Substitutions in a nanobody against a salmonid pyrin domain

The starting design is a 117-residue nanobody that sits against a largely helical surface of its target, a pyrin domain-containing protein from Salmoninae. All structures and binding effects described here are predicted by computation, and none has been measured.

Target sequence: MIIVVFHCLDVSRSYNAWIGILRRLLATLEELVTDELKMFQWFLNQNVLEGFSSIPSSRLENADRQDTVDKMVETYGPEGAVKISLEILRKMDQNNLAENLIICP

Starting nanobody sequence: QVQLQESGGGLVQAGGSLRLSCAASGSTISTYPVGWYRQAPGKQRELVAVIVFRFTNYADSVKGRFTISRDNAKNTVYLQMDSLRPEDTAVYYCNAADAYRGGIGYWGQGTQVTVSS

Structure prediction before any mutation:
């Protein structure tokens, strides 16, 4: 279920919401240790997430957490980056991180 | 540090067009969210357009008439303003936000747009 900040129609809200999304995605990936970040990036490269194109391995090679957020937002947009992050975190059994991402607007 | 310079403002007849530029120096803003704001005399500053990478959004008052775009090779964000109306008269400012480093953005000095009837 997609219930995040996608209901904000005011342009002022969408600008602030988009900045907040970038910060929250970074904070979320900063909770992952190195091996978990690599697994997260592996899921981004896989064509197993329905509705989302994969990110090629060359674009994720040596990417840190900030680079990874930038690539997701560049590829999927701010709202799409939240959606795909939720799916990946759940597949990684990182349910606390996924829940935190959903609750915050 | 990032410095922003707006340009392209001026006097134009209603129905006309202008293209504003927000040129950045000091550092690239290619990954920064960028917003165009405007402030008419005696009114609050309002956001009219925003861009993050290729994704954009607009205030209802300017949808269909204004287009925000970015050219990362030139480190510049543009606001194409078509079908201008006297109510579009304002000082236009760009803001670039370093979302990962505190969220306080960089502002330009503004460029005046005056639309005569």
């Amino acid at each position: 279920m997609i219930i995040v900040v996608f209901h904000c129609l005011d342009v002022s809200r969408s600008y602030n919401a988009w900045i907040g999304i970038l910060r929250r995605l970074l904070a979320t990936l900063e909770e992952l240790v190195t091996d978990e970040l690599k697994m997260f990036q592996w899921f981004l490269n896989q064509n197993v997430l329905e509705g989302f194109s994969s990110i090629p391995s060359s674009r994720l090679e040596n990417a840190d957490r900030q680079d990874t957020v930038d690539k997701m937002v560049e590829t999927y947009g701010p709202e799409g980056a939240v959606k795909i992050s939720l799916e990946i975190l759940r597949k990684m059994d990182q349910n606390n991180l996924a829940e935190n991402l959903i609750i915050c607007p | 540090q990032v410095q922003l310079q707006e340009s392209g403002g001026g006097l134009v007849q209603a129905g006309g067009s202008l293209r504003l530029s927000c040129a950045a120096s000091g550092s690239t803003i290619s990954t920064y969210p960028v917003g165009w704001y405007r402030q008419a005399p005696g009114k609050q500053r309002e956001l009219v357009a925003v861009i993050v990478f290729r994704f954009t959004n607009y205030a209802d008052s300017v949808k269909g008439r204004f287009t925000i775009s970015r050219d990362n090779a030139k480190n510049t964000v543009y606001l194409q303003m078509d079908s201008l109306r006297p109510e579009d008269t304002a000082v236009y400012y760009c803001n670039a936000a370093d979302a990962y480093r505190g969220g306080i953005g960089y502002w330009g000095q503004g460029t005046q747009v005056t639309v005569s009837s």

Residues are numbered sequentially along each chain, without an antibody numbering scheme. The nanobody's Pro33 in CDR1, Leu47 in the framework, Val50 in CDR2 and Asn95 in CDR3 gather around the target's Tyr15. CDR2 also covers target Trp18 and the stretch from Asp70 to Pro78, while CDR3 lies along target Ile19, Leu22 and Arg23 and reaches Gln66 to Asp70. Each trial makes one substitution in the parent sequence, meaning the best design so far, and is compared with it.

The first trial puts alanine in place of Gly103, a CDR3 residue with no lasting target contact. The variant scores level with the parent sequence, which is kept. The new methyl group only grazes target Arg23, probably burying too little surface to matter, and the binder's Asn57 loses its contact with target Val11.

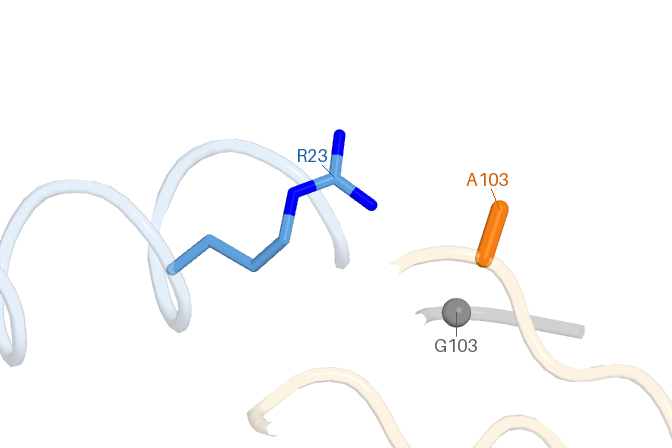
Alanine in place of Gly103 near target Arg23, with the old residue in gray, the new one in orange and the target in blue. These views use one predicted model apiece and draw its polar contacts as dashes; the text goes by what most predictions agree on, which may be fewer bonds.

Next comes aspartate in place of Thr31, which rests against the target's Asp70 from CDR1. This design is predicted to bind more weakly and is set aside. The substitution brings two negative charges close together, and their repulsion is the likely cost. The binder's Leu47 also slips away from target Ser12.

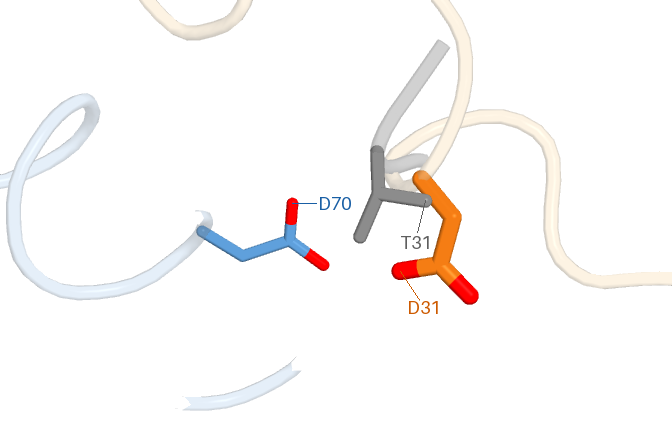
Aspartate in place of Thr31, beside target Asp70.

In CDR2, phenylalanine is tried in place of Ala59, which just brushes target Val11. The result scores below the parent sequence. The ring finds no steady partner, and although a few contacts form elsewhere, the binder's Leu47 and Asn57 both lose target Val11, and Leu47 loses Ser12 too. The added bulk may disturb this edge of the interface.

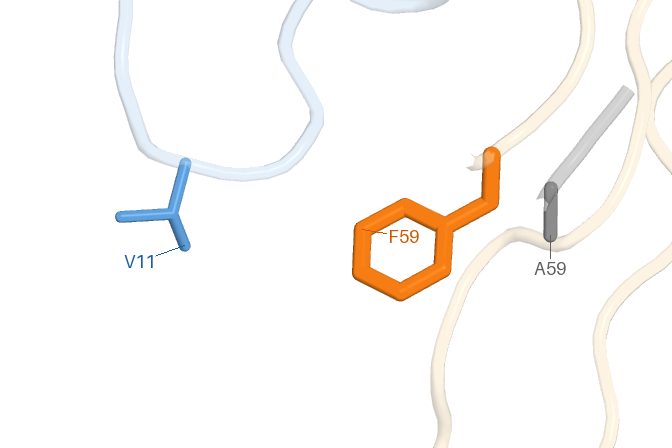
Phenylalanine in place of Ala59, with target Val11.

The neighboring trial puts leucine in place of Tyr58, another CDR2 residue in faint contact with target Val11. Predicted binding is essentially unchanged, so tyrosine stays. Leucine makes the same marginal contact, suggesting that the interface draws little from either side chain.

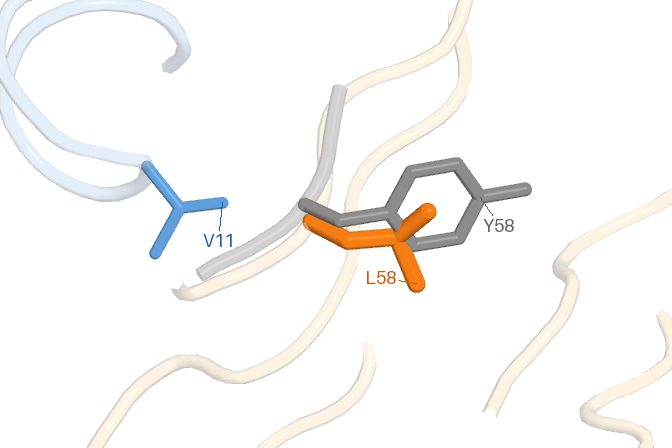
Leucine in place of Tyr58, with target Val11.

Leucine then goes in place of Val52, a CDR2 residue lying against target Trp18. The variant is predicted to bind more tightly and becomes the parent sequence. Leucine keeps Trp18 and also reaches the target's Leu22 and Val73, while the binder's Asn57 settles against target Ser14. One carbon longer than valine, leucine probably fills hydrophobic space between two target helices that the shorter side chain leaves open.

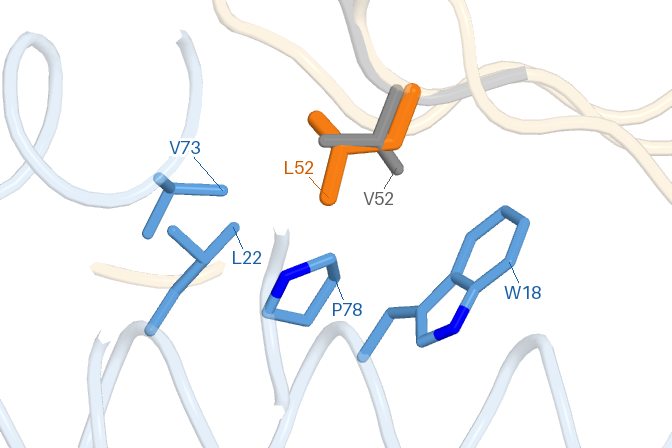
Leucine in place of Val52, among target Trp18, Leu22, Val73 and Pro78.

The following trial has tyrosine in place of Phe55, whose ring extends from CDR2 to the target's Trp18, Gly77 and Pro78. It scores about the same as the parent sequence and is not adopted. Tyrosine preserves those contacts and adds a hydrogen bond to the backbone of Gly77. That bond may simply repay the cost of taking the hydroxyl group out of water.

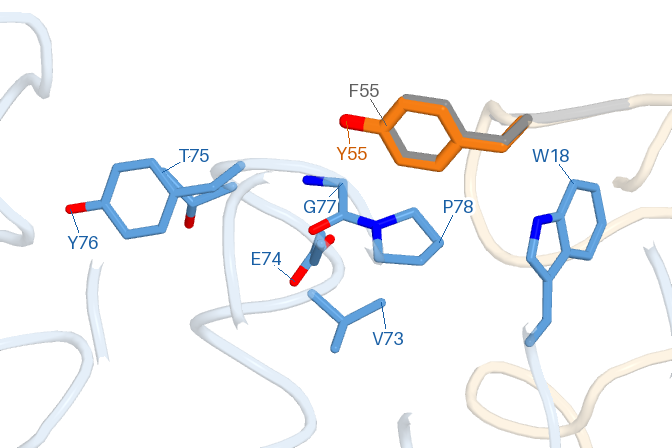
Tyrosine in place of Phe55, with target Trp18 and the stretch from Val73 to Pro78.

In CDR3, valine is tested in place of Ala99, which nestles against target Ile19 and Leu22. The design scores below the parent sequence, and alanine remains. Valine keeps both contacts and presses on target Arg23 as well, but the backbone hydrogen bonds from the binder's Gly35 and Asn95 to target Tyr15 disappear. A branched side chain may be too bulky here, nudging the nanobody out of position.

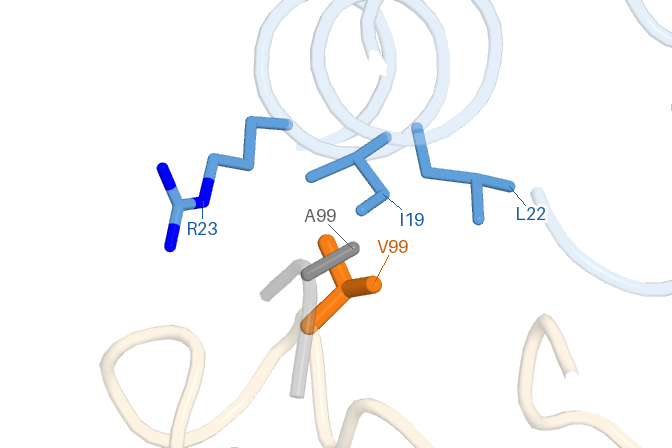
Valine in place of Ala99, beside target Ile19, Leu22 and Arg23.

Isoleucine in place of Arg54 alters a CDR2 residue that, in the current parent sequence, hydrogen bonds to the backbone of target Glu74. The prediction hardly moves, and arginine is retained. Isoleucine makes no regular target contact, so the lost bond seems to be worth little, as is common for a flexible side chain that water can satisfy equally well.

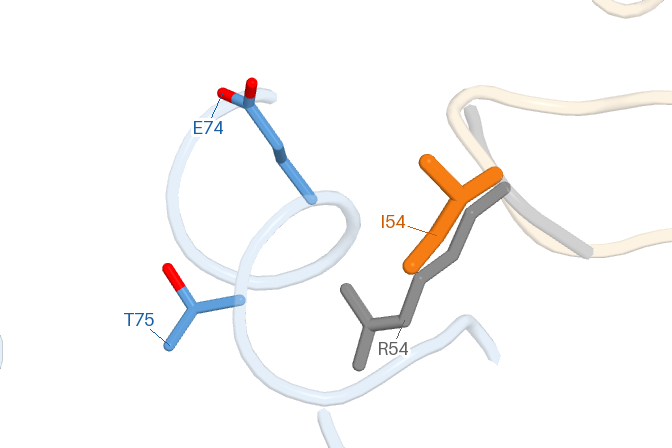
Isoleucine in place of Arg54, near target Glu74 and Thr75.

Another trial places arginine in place of Asn95, a CDR3 residue that hydrogen bonds to target Tyr15 through both backbone and side chain. The variant scores on a par with the parent sequence, which stands. Arginine leans against Tyr15 without those bonds. The binder's Gly35 also loses its bond to Tyr15, but its Ala97 gains one, and several CDR2 contacts shift. The gains and losses appear to cancel.

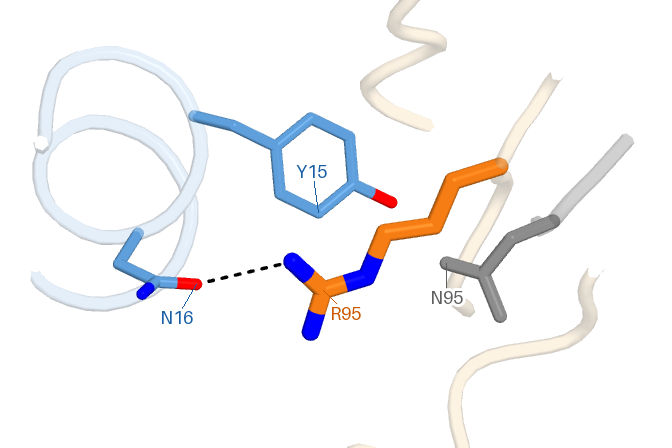
Arginine in place of Asn95, with target Tyr15 and Asn16.

Two positions along CDR3, valine goes in place of Ala97, which touches target Ile19. This variant scores above the parent sequence and replaces it, so later trials carry both Leu52 and Val97. Valine holds on to Ile19 and adds a contact with target Tyr15. Its two extra methyl groups probably fill spare room beside these residues, burying more nonpolar surface at no cost to neighboring contacts.

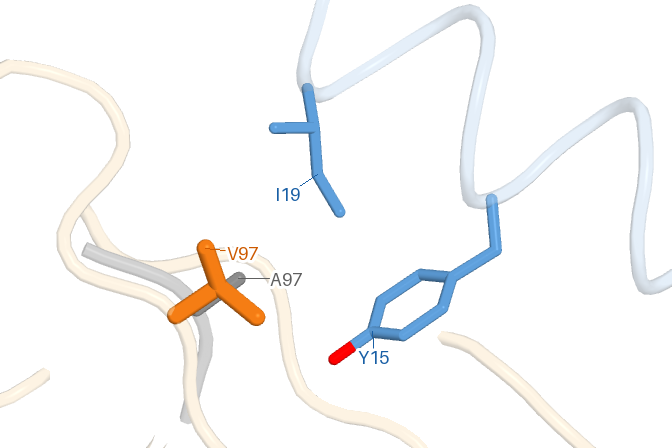
Valine in place of Ala97, against target Tyr15 and Ile19.

Back in CDR2, proline is tried in place of Phe53, which spreads across the target's Asp70, Val73 and Glu74. The design is predicted to bind much more weakly and is dropped. Proline reaches only Val73, and the loop's other contacts rearrange: the binder's Leu52 loses target Leu22 and Val73, and its Val50 loses target Trp18. Proline's short reach and constrained backbone probably both contribute.

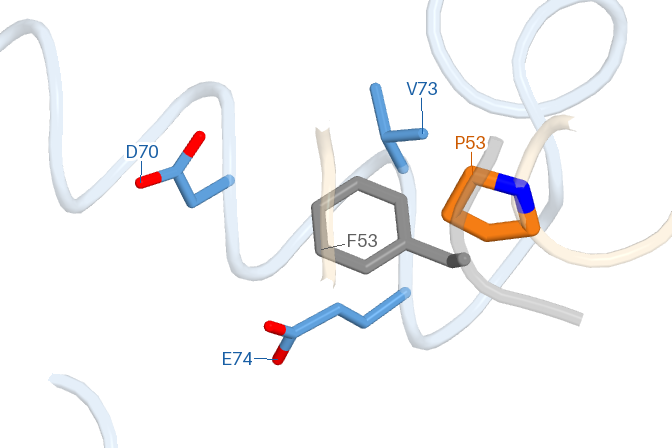
Proline in place of Phe53, with target Asp70, Val73 and Glu74.

Isoleucine in place of Tyr100 changes a CDR3 residue that contacts target Leu22, Leu26, Gln66, Val69 and Asp70, and hydrogen bonds to Asp70. It scores below the parent sequence, so tyrosine is kept. Isoleucine maintains the other contacts but loses Asp70 entirely, and the backbone bond to target Arg23 moves from the binder's Ala99 to its Gly103. The site seems to favor tyrosine's combination of a broad ring and a polar tip.

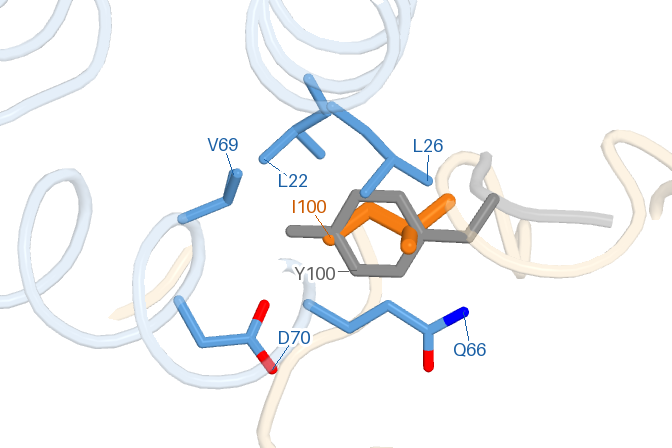
Isoleucine in place of Tyr100, among target Leu22, Leu26, Gln66, Val69 and Asp70.

Further along CDR3, aspartate goes in place of Gly102, which only skims target Arg23. Predicted binding stays about where it was, and the parent sequence is unchanged. The new residue makes a backbone hydrogen bond with Arg23, but no salt bridge appears despite the opposite charges, which may be why little is gained.

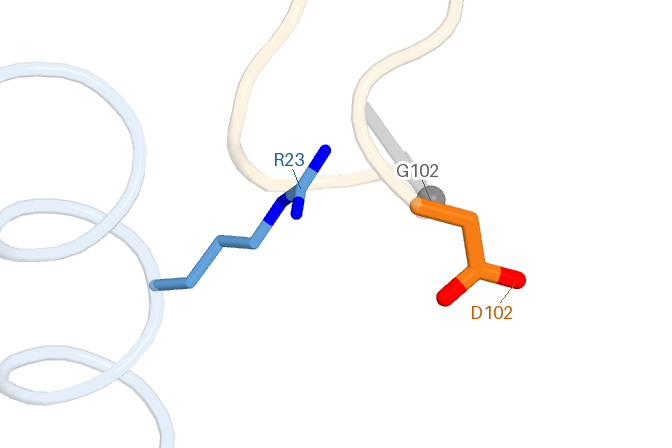
Aspartate in place of Gly102, near target Arg23.

Glutamate is then tried in place of Gly105, a CDR3 residue that stands clear of the target. The two designs score alike, and glycine stays. Glutamate also finds no partner, so its charge presumably remains in solvent.

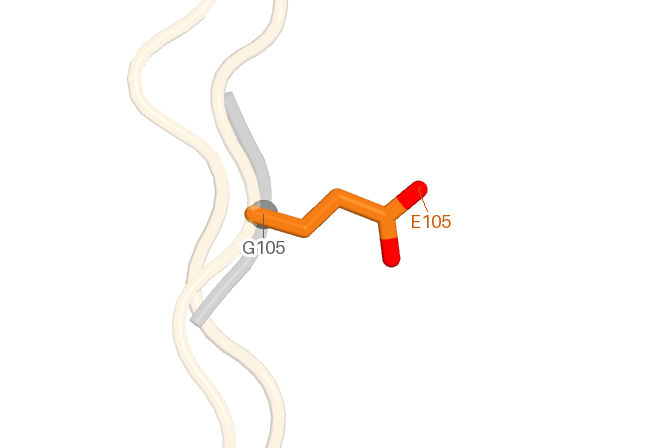
Glutamate in place of Gly105, with no target residue close enough to be drawn.

Asparagine in place of Arg101 alters another CDR3 position without a persistent target contact. There is no clear change in predicted binding, and the substitution is left behind. Asparagine is just as unengaged, suggesting that the positive charge here contributes little.

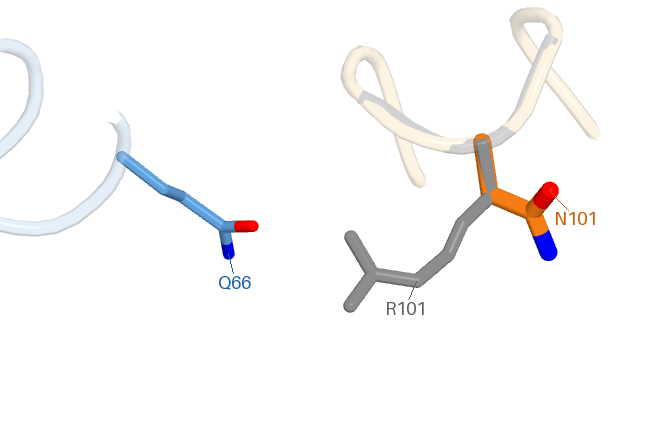
Asparagine in place of Arg101, near target Gln66.

Position 55 in CDR2 is revisited with threonine in place of Phe55, whose ring now contacts target Trp18, Glu74, Gly77 and Pro78. The variant scores far below the parent sequence and is discarded. No reliable binding arrangement emerges, so its contacts cannot be described. Since tyrosine is tolerated here, a reasonable inference is that the site needs a large ring, which small, polar threonine cannot supply.

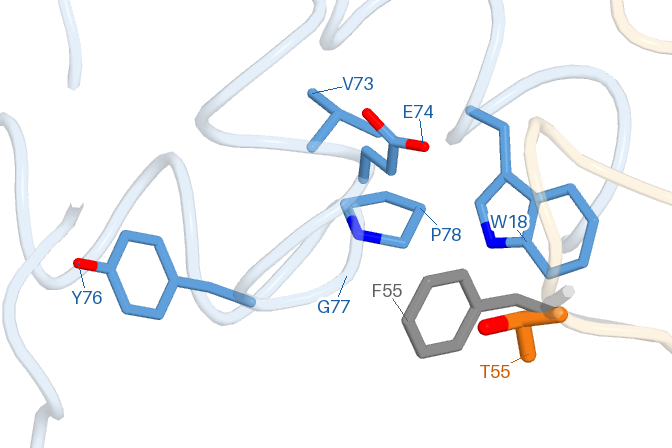
Threonine in place of Phe55, with the variant overlaid on the parent's pose beside target Trp18, Glu74, Gly77 and Pro78.

In CDR1, isoleucine goes in place of Val34, which has only glancing contact with target Tyr15. The design scores much like the parent sequence, which carries on. Isoleucine comes no more firmly into contact, so the extra carbon probably adds nothing to the binding surface.

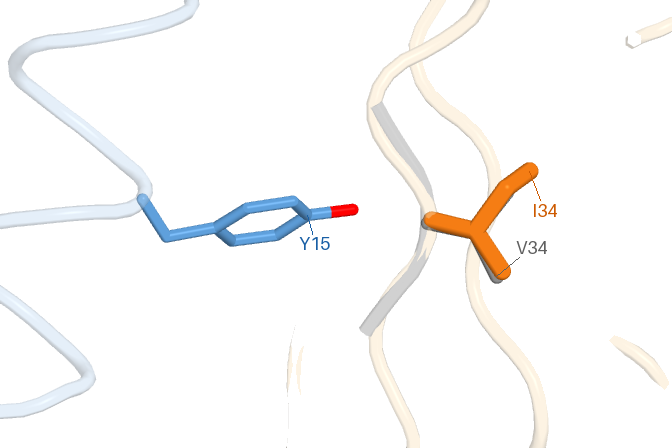
Isoleucine in place of Val34, with target Tyr15.

Next door in CDR1, aspartate is tested in place of Gly35, whose backbone hydrogen bonds to target Tyr15. This variant is predicted to bind far more weakly and is not kept. Aspartate lies against Tyr15, but the backbone bonds to that residue from binder positions 35 and 95 are gone, as is its contact with the binder's Leu47. A charged side chain probably crowds the space that glycine leaves for the target's ring, and would be costly to bury there.

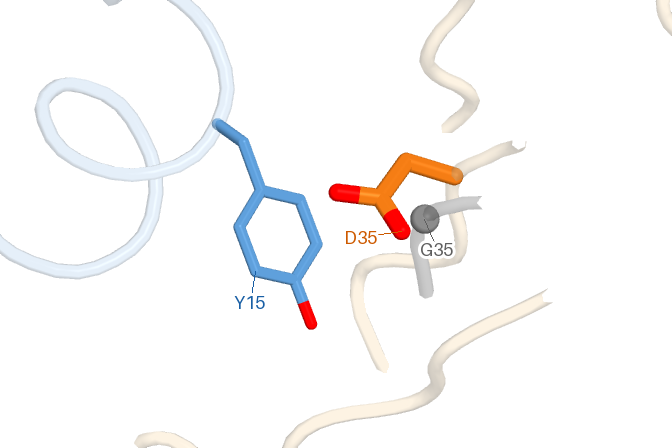
Aspartate in place of Gly35, beside target Tyr15.

Methionine in place of Phe53 returns to the CDR2 residue covering target Asp70, Val73 and Glu74. It scores about even with the parent sequence, so phenylalanine remains. Methionine covers the same residues, and the binder's Leu52 gains a contact with target Pro78. Together with the proline result, this suggests that the position needs nonpolar reach and an ordinary backbone more than it needs an aromatic ring.

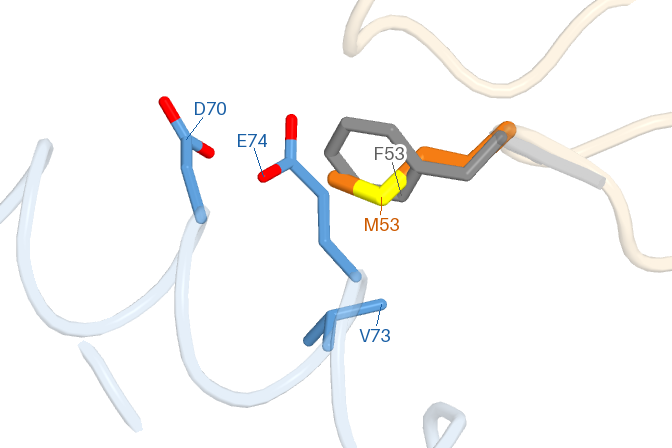
Methionine in place of Phe53, with target Asp70, Val73 and Glu74.

The best design overall carries leucine in place of Val52 and valine in place of Ala97. It is predicted to bind much more tightly than the starting design, and its interface is modelled with confidence.

Final nanobody sequence: QVQLQESGGGLVQAGGSLRLSCAASGSTISTYPVGWYRQAPGKQRELVAVILFRFTNYADSVKGRFTISRDNAKNTVYLQMDSLRPEDTAVYYCNAVDAYRGGIGYWGQGTQVTVSS

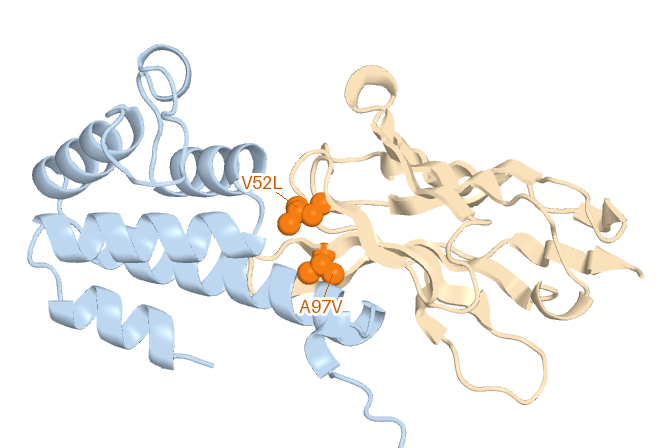
The whole final complex, with the target in pale blue, the nanobody in pale orange and the side chains of Leu52 and Val97 as orange spheres.

Against this target, the predictions favor a close nonpolar fit around its Tyr15, Trp18, Ile19, Leu22 and Val73. On the binder, that means leucine at 52 to span two helices and valine at 97 to meet the target's Tyr15 and Ile19. They also favor an aromatic ring at binder position 55, a long nonpolar side chain such as phenylalanine or methionine at 53, and tyrosine at 100, where it joins hydrophobic contact with a hydrogen bond to target Asp70. The binder's Pro33, Leu47 and Val50 help enclose target Tyr15, though no trial tests them.

Extra size appears to help only where there is room, and the predictions prefer glycine at binder position 35 and alanine at 59 and 99 to the larger residues tried. They argue against a negative charge at 31, next to target Asp70, against proline at 53 and against a small polar residue at 55. Substitutions at lightly engaged positions make little difference in most cases, as does adding a lone hydrogen bond. The predicted gains come from slightly enlarging hydrophobic side chains that already face the target, while leaving the surrounding contacts intact.